The target was a C2 domain of human synaptotagmin-10. The site lay on a set of strands and their neighbouring loops, where aromatic side chains sit among lysines and arginines.

Target sequence: ICGKLNFTLQYDYENELLVVKIIKALDLPAKDFTGTSDPYVKMYLLPDRKKKFQTRVHRKTLNPLFDETFQFPVAYDQLSNRKLHFSVYDFDRFSRHDMIGEVILDNLFEVSDLSREATVWK

Starting design, an 87-residue helical minibinder: QPPPYTLDSVSMDIDDASEDGLISAEVADDMYGYLRIFHENPDFGAFERFLDLLREQAERVGGVLAEFYEKAVALYERLKAEYEAAQ

Predicted starting complex, target first:
């Protein structure tokens, strides 16, 4: 367990978009010796890995507030075949980024303005 | 309005390319090393070595790496112009 990710999912029937808002993360683990991290979230609507979105990097925080919205083109009747994958990374400008953990979501039929919270798993 | 392409964007593109298997871990580490040298000492020669290495990989792989190379060249030219104007 590596913290929590807070987000909303909505479906835009008119434009056939799965609308994902990444609100914030909570209690992320710190980088090795620094006591903090520089988190960002990468996401895919699997099985497609060509359409990718990433949040901005937030510096020196274990509780980043993203407030970023992303739109995945997908027909509503295809949502049962898709899984939303979030991965949380610790950014490093000059070396590989460490994956802090991930969230995998199925059951994308439930559309709501209410925020959801998912456990980030290592 | 799209966010500007920056050194952080370059770092993300290197990491993505390595994670997707488009470049080796060793090549990615070399790219990071050149960018560190550039950033710590505005050493545009180091950035140019990064671009040479990326160009070689883009010629081999094409597609996403070719797009990455184009963005990186544009950043280089912007940063170099800004540096020279500040002298």

All structures were computed, and every statement about binding came from a prediction of the interface, not a measurement.

At the start, binder helix 1 ran across target strand residues Y40, K42 and Y89 and loop residues including K52, V57, R59 and F91. Binder helix 2 lay against the target loop from R93 to R96. Each step made substitutions in the working design, meaning the best binder up to that point, and was compared with it.

## Step 1: L7D, S11W, D15W, L35N

With L7D, S11W and D15W in helix 1 and L35N in helix 2, predicted affinity was much lower. Binder S11 had fitted against target F91 and R93, hydrogen bonding to H97 and the backbone of D92 and R93. Binder D15 had bonded to the target H97 backbone, and binder L35 had covered target F94. The variant could not be placed reliably. The tryptophans may have crowded the loop, though no single substitution could be blamed, and the starting design was kept.

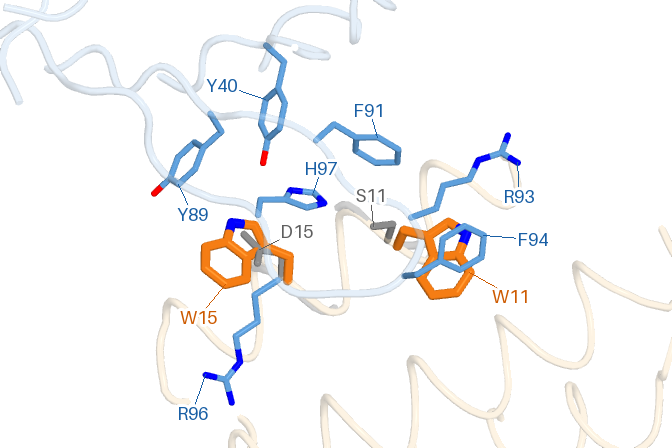
S11W and D15W near target F91, R93 and H97, with old side chains gray, new ones orange and target residues blue. Only one of the repeated predictions is pictured each time, with dashes for its possible hydrogen bonds; the text counts only contacts that most of the models share.

## Step 2: E19F

E19F alone, in helix 1, gave lower predicted affinity and was dropped. The glutamate had formed a salt bridge with target K42 and a hydrogen bond with target Y89, whereas phenylalanine only grazed Y89. Binder Y32 also lost its bond to the target S95 backbone. A ring apparently could not replace an acid beside this lysine and hydroxyl.

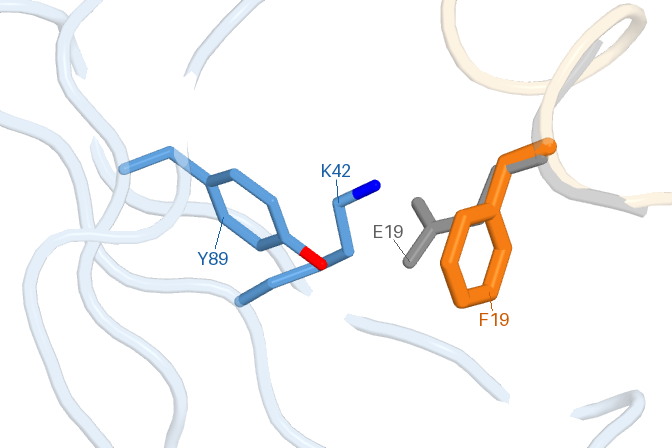
E19F beside target K42 and Y89.

## Step 3: D8Q, S11L, E19M, H39F

The combination of D8Q, S11L, E19M and H39F made predicted affinity far lower and was discarded. It removed the acids that paired with target R59, R93 and K42, along with the hydrogen-bonding groups of binder S11 and H39. No dependable binding arrangement emerged, plausibly because so much polar anchoring went at once.

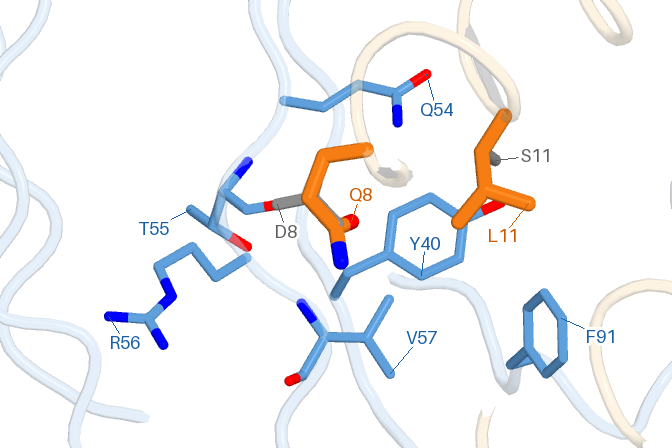
S11L and D8Q near target Y40, V57 and F91, with the old binder laid onto the new pose.

## Step 4: M12F, H39D

After M12F in helix 1 and H39D in helix 2, predicted affinity was about the same, so neither was kept. Phenylalanine retained the methionine's contacts with target Y40, V57 and F91 and also reached Q54 and H97. Binder D39 still touched target F94 but lacked the histidine's hydrogen bond to target R93. A gain and a loss may have cancelled.

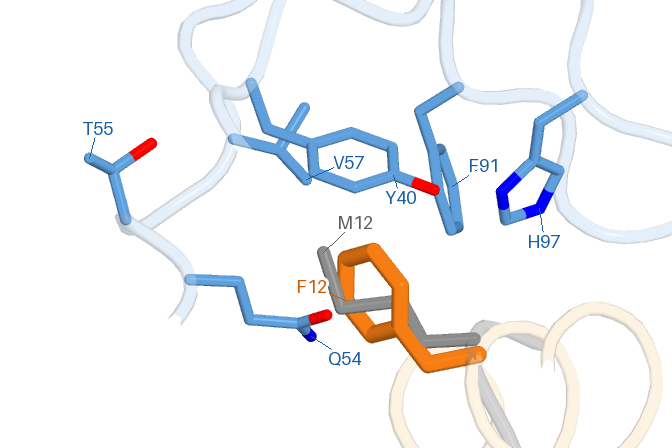
M12F among target Y40, Q54, V57, F91 and H97.

## Step 5: S11D, D29Y

S11D and D29Y left predicted affinity essentially unchanged and were not adopted. Binder D11 kept the hydrogen bond to target H97 and bonded to the target backbone at F94 instead of D92 and R93, suggesting that another small polar residue could serve here. In helix 2, D29 had only brushed target R96, and the tyrosine found no lasting partner.

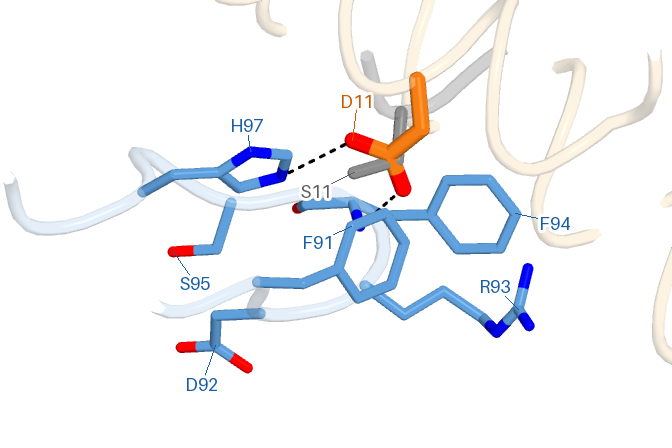
S11D against target F91, D92, R93, F94 and H97.

## Step 6: M12T, H39W

For M12T with H39W, predicted affinity was slightly lower, and the working design stood. Threonine hydrogen bonded to target Q54 and touched Y40, F91 and H97, but no longer reached V57. Tryptophan lay against target R93 and F94 without the histidine's hydrogen bond. Either trade could have accounted for the small decline.

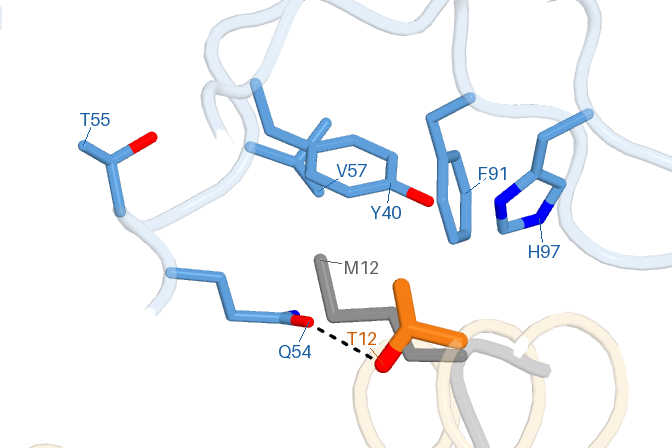
M12T among target Y40, Q54, V57 and F91.

## Step 7: M12T, A25Y, Y32Q, H39Y

M12T returned with A25Y, Y32Q and H39Y in helix 2, and predicted affinity was much lower. Binder Y32 had stretched along target R93 to R96, while binder A25 had scarcely met target R96. Losing the ring at 32 or adding bulk at 25 may have disturbed this edge, but the modelled complex was too uncertain to tell. None was retained.

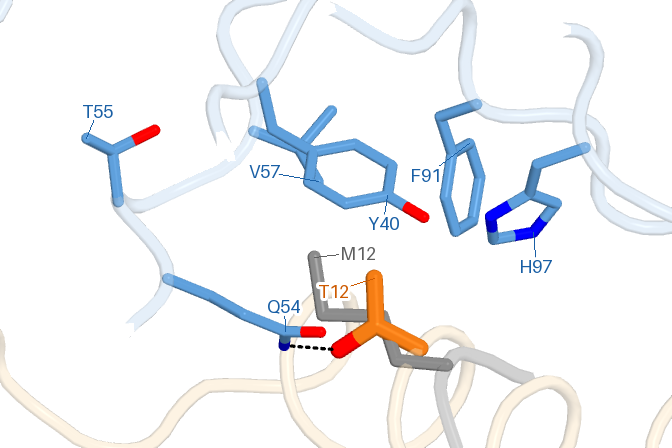
M12T with target Y40, Q54, F91 and H97.

## Step 8: R36W

The single helix 2 substitution R36W gave lower predicted affinity and was set aside. Both side chains rested against target F94, so the contacts did not explain the result. A flexible, charged chain may simply have suited the position better than a rigid indole.

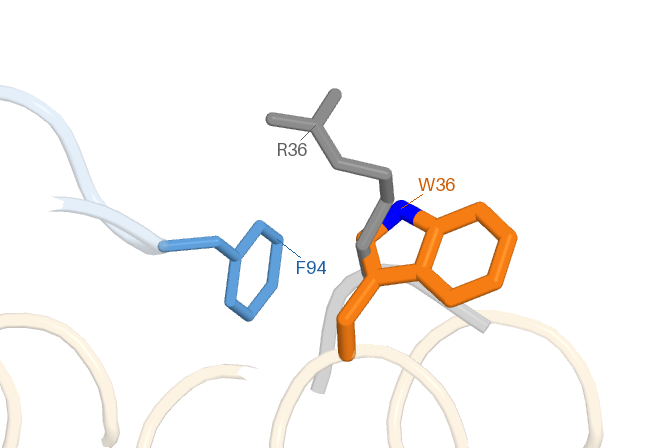
R36W beside target F94.

## Step 9: A25V, Y32D

With A25V and Y32D, predicted affinity held roughly level, and the working design stayed. Valine made no persistent target contact. Binder D32 gave up most of the tyrosine's packing, keeping target F94, but formed a salt bridge with target R96, as did binder D15 and D29. Charge pairing may have made up for the missing ring.

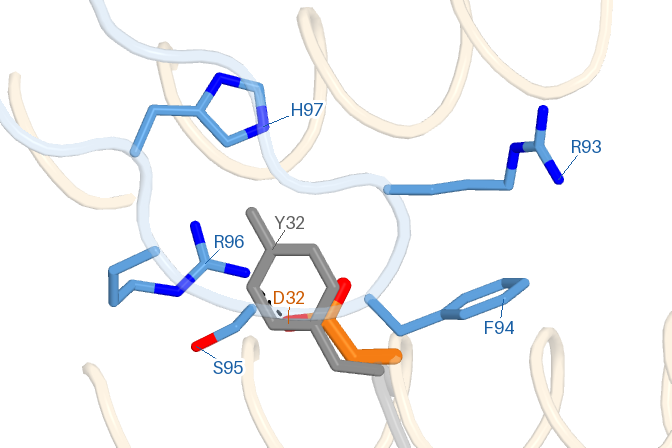
Y32D along target R93, F94, S95 and R96.

## Step 10: M12Y, A25D

M12Y and A25D together gave higher predicted affinity and entered the working design. Tyrosine kept the packing against target Y40, V57 and F91 and extended it to Q54 and H97. Aspartate turned a marginal contact with target R96 into a salt bridge. Both made chemical sense, a ring on an aromatic patch and an acid beside an arginine, but their contributions were not separated.

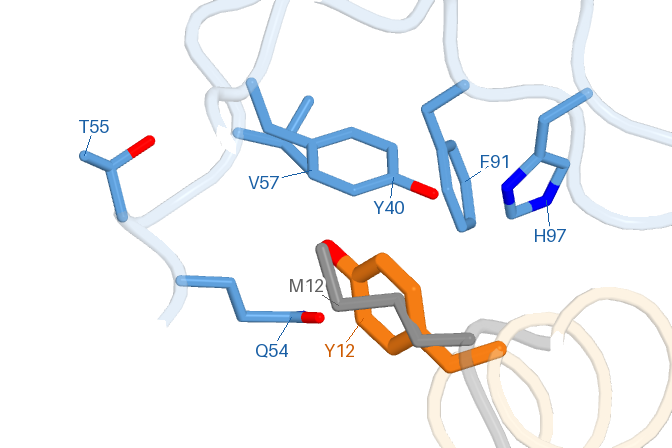
M12Y among target Y40, Q54, V57, F91 and H97.

## Step 11: D8F, D15Y, Y32N, R36I

When D8F, D15Y, Y32N and R36I were made together, predicted affinity was far lower, and the set was rejected. Helix 1 lost the acids that faced target R59, R93 and H97, while helix 2 lost its ring along the target loop. With no trustworthy pose to examine, these remained possible causes only.

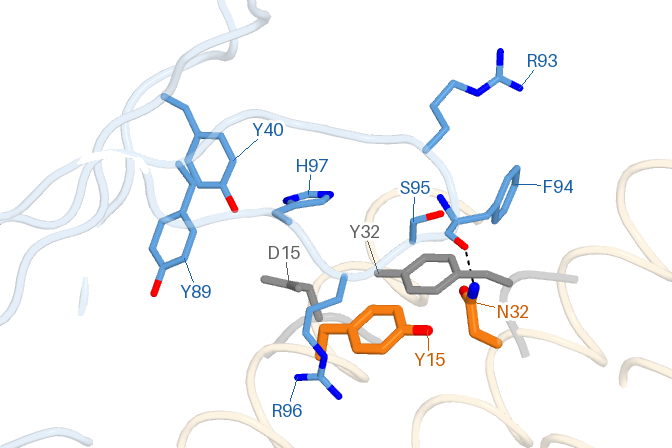
Y32N and D15Y near target R93, F94, R96 and H97.

## Step 12: H39Y

H39Y made no appreciable difference to predicted affinity, and histidine was retained. In the working design at this point, H39 touched only target F94. Tyrosine kept that contact and added a hydrogen bond to target R93, which suggested that this bond was worth little by itself.

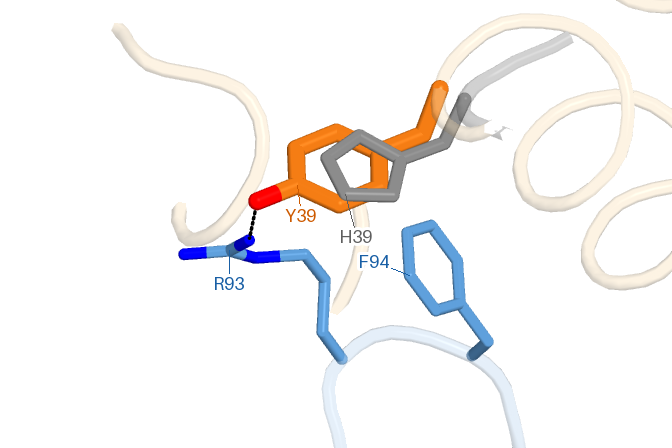
H39Y beside target R93 and F94.

## Step 13: L7E, S11L

Under L7E and S11L, a turn apart in helix 1, predicted affinity was much lower, and both were dropped. Binder L7 had leaned on target R93, and binder S11 had hydrogen bonded into the same loop. Leucine cannot make those bonds and needs more room, while glutamate offers less nonpolar surface at 7. Either could explain why the binder no longer docked convincingly.

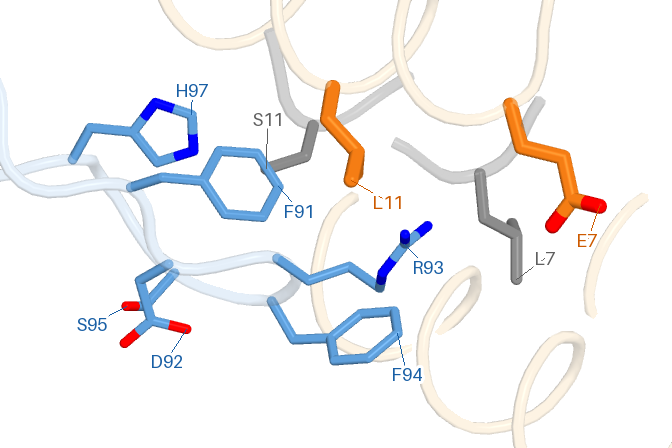
S11L and L7E near target F91, D92, R93 and H97.

## Step 14: Y32F

Y32F alone made predicted affinity higher and was carried forward. Phenylalanine preserved the packing along target R93, F94, S95 and R96, while the hydrogen bond to the S95 backbone went with the hydroxyl. That bond was evidently dispensable, perhaps because it did not repay the cost of taking the hydroxyl out of water.

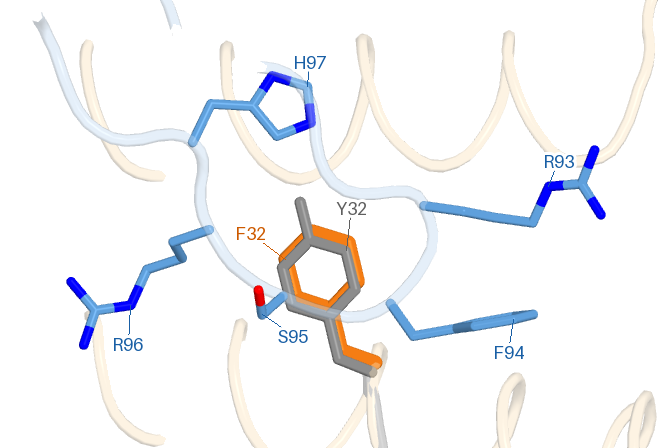
Y32F along target R93, F94, S95 and R96.

## Step 15: V10T, S18V, D52N, K71R

With V10T, S18V, D52N and K71R, predicted affinity was slightly higher, and all four joined the working design. Only binder V18 made a steady contact, packing against target R96, which serine had just skimmed. The others, in helices 1, 3 and 4, stayed off the interface. Binder D15 gained a salt bridge to target R96 and binder H39 regained its bond to target R93, although some packing was lost elsewhere. S18V was the most direct candidate for the gain, but was not tested alone.

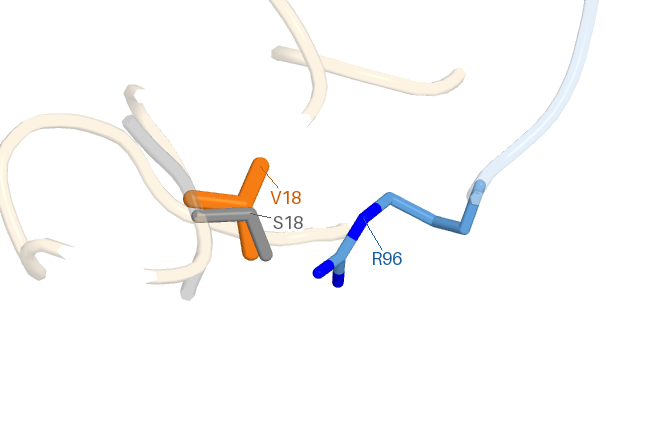
S18V beside target R96.

## Step 16: R36F, H39W

R36F and H39W led to lower predicted affinity and were not kept. Both new rings touched target F94, as their predecessors had, but the hydrogen bond from binder position 39 to target R93 disappeared. As in step 8, extra aromatic bulk around target F94 seemed to bring no benefit.

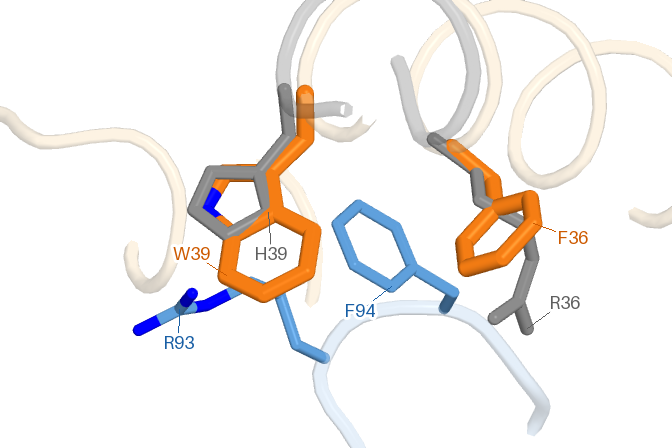
H39W and R36F beside target R93 and F94.

## Step 17: L7D, F32M

Following L7D and F32M, predicted affinity was far lower, leaving the working design in place. Binder L7 had packed against target R93 and F94, and binder F32 against target F94, S95 and R96, so the loop had been held from both helices. The variant's placement was unreliable. Every variant with an acid at 7 had now fared badly, hinting at a need for nonpolar packing there, though always alongside other substitutions.

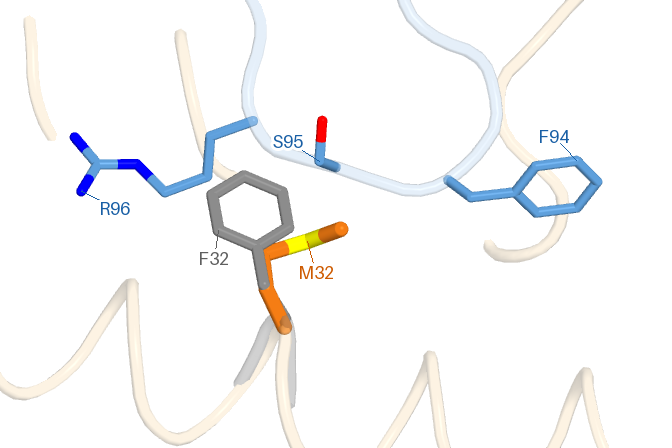
F32M near target F94, S95 and R96, with the old binder laid onto the new pose.

## Step 18: D8V, V18E

D8V with V18E, both in helix 1, gave much lower predicted affinity and was discarded. Binder V8 still touched target F91 but could not form salt bridges with target R59 and R93. Binder E18 paired with target R96, and binder E19 switched from target K42 to R96 as well. Binder L7 also lost its packing. More charge around target R96 apparently could not replace pairing spread across the site.

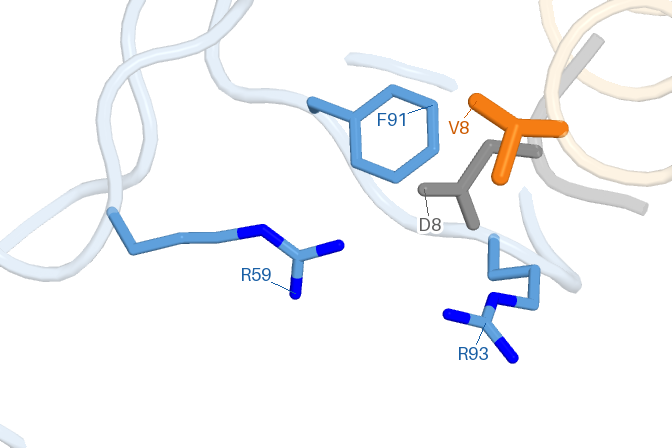
D8V among target R59, F91 and R93.

## Step 19: R36M, H39W

For R36M with H39W, predicted affinity was slightly lower, and neither was adopted. Contact with target F94 persisted at both positions, and the hydrogen bond to target R93 was again lost. The decline was milder than in step 16, consistent with binder position 36 accepting a flexible chain more readily than a ring.

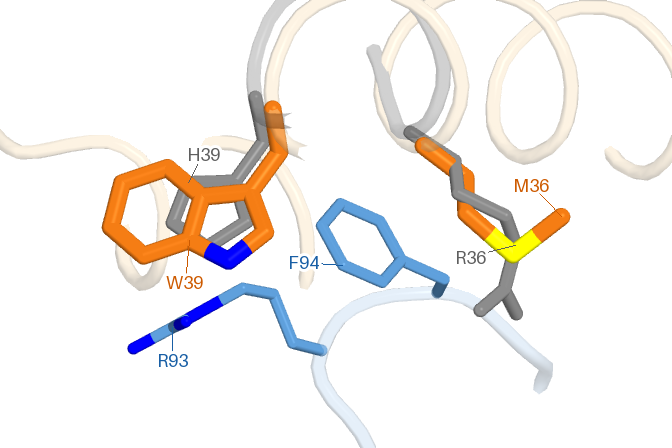
H39W and R36M beside target R93 and F94.

## The final design

The working design from step 15 was the best overall, with much higher predicted affinity than the start and a confidently modelled interface. It carried V10T, M12Y, S18V, A25D, Y32F, D52N and K71R.

Final sequence: QPPPYTLDSTSYDIDDAVEDGLISDEVADDMFGYLRIFHENPDFGAFERFLNLLREQAERVGGVLAEFYERAVALYERLKAEYEAAQ

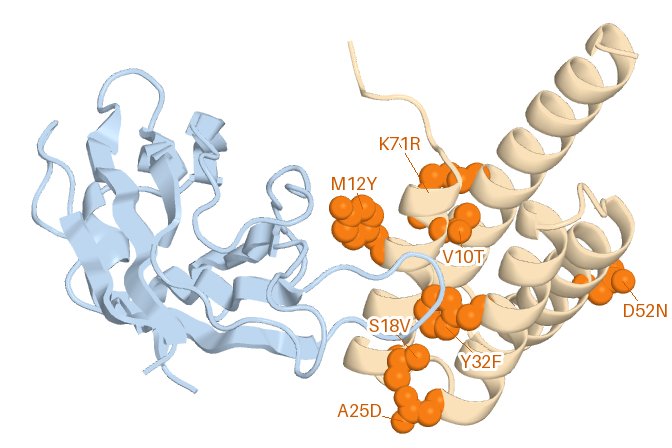
The whole final complex, with the target pale blue, the binder pale orange and side chains that differ from the start as orange spheres.

## What the target wanted from a binder

The predictions favored acids spread across this basic site: binder D8 against target R59 and R93, binder D16 against target K42 and K52, binder E19 against target K42 and Y89, and binder D15 and D25 against target R96. Of these, only E19 was tested alone. Among the acids, the best design placed a small polar residue at 11 to bond with the target backbone, and a tyrosine at 12 on the patch around target Y40 and F91.

Along the target loop from R93 to R96, the predictions favored nonpolar packing, supplied by binder L7, V18, F32 and L35. Phenylalanine over tyrosine at 32 was the one gain isolated to a single substitution, although aspartate was tolerated there in a paired change. Binder position 36 did best with arginine, and 39 accepted histidine or tyrosine.

The predictions disfavored rings at binder positions 19 and 36. On the weaker evidence of combined substitutions, they also argued against bulky residues at 11, acids at 7, tryptophan at 39, and removing the acid at 8 or 15.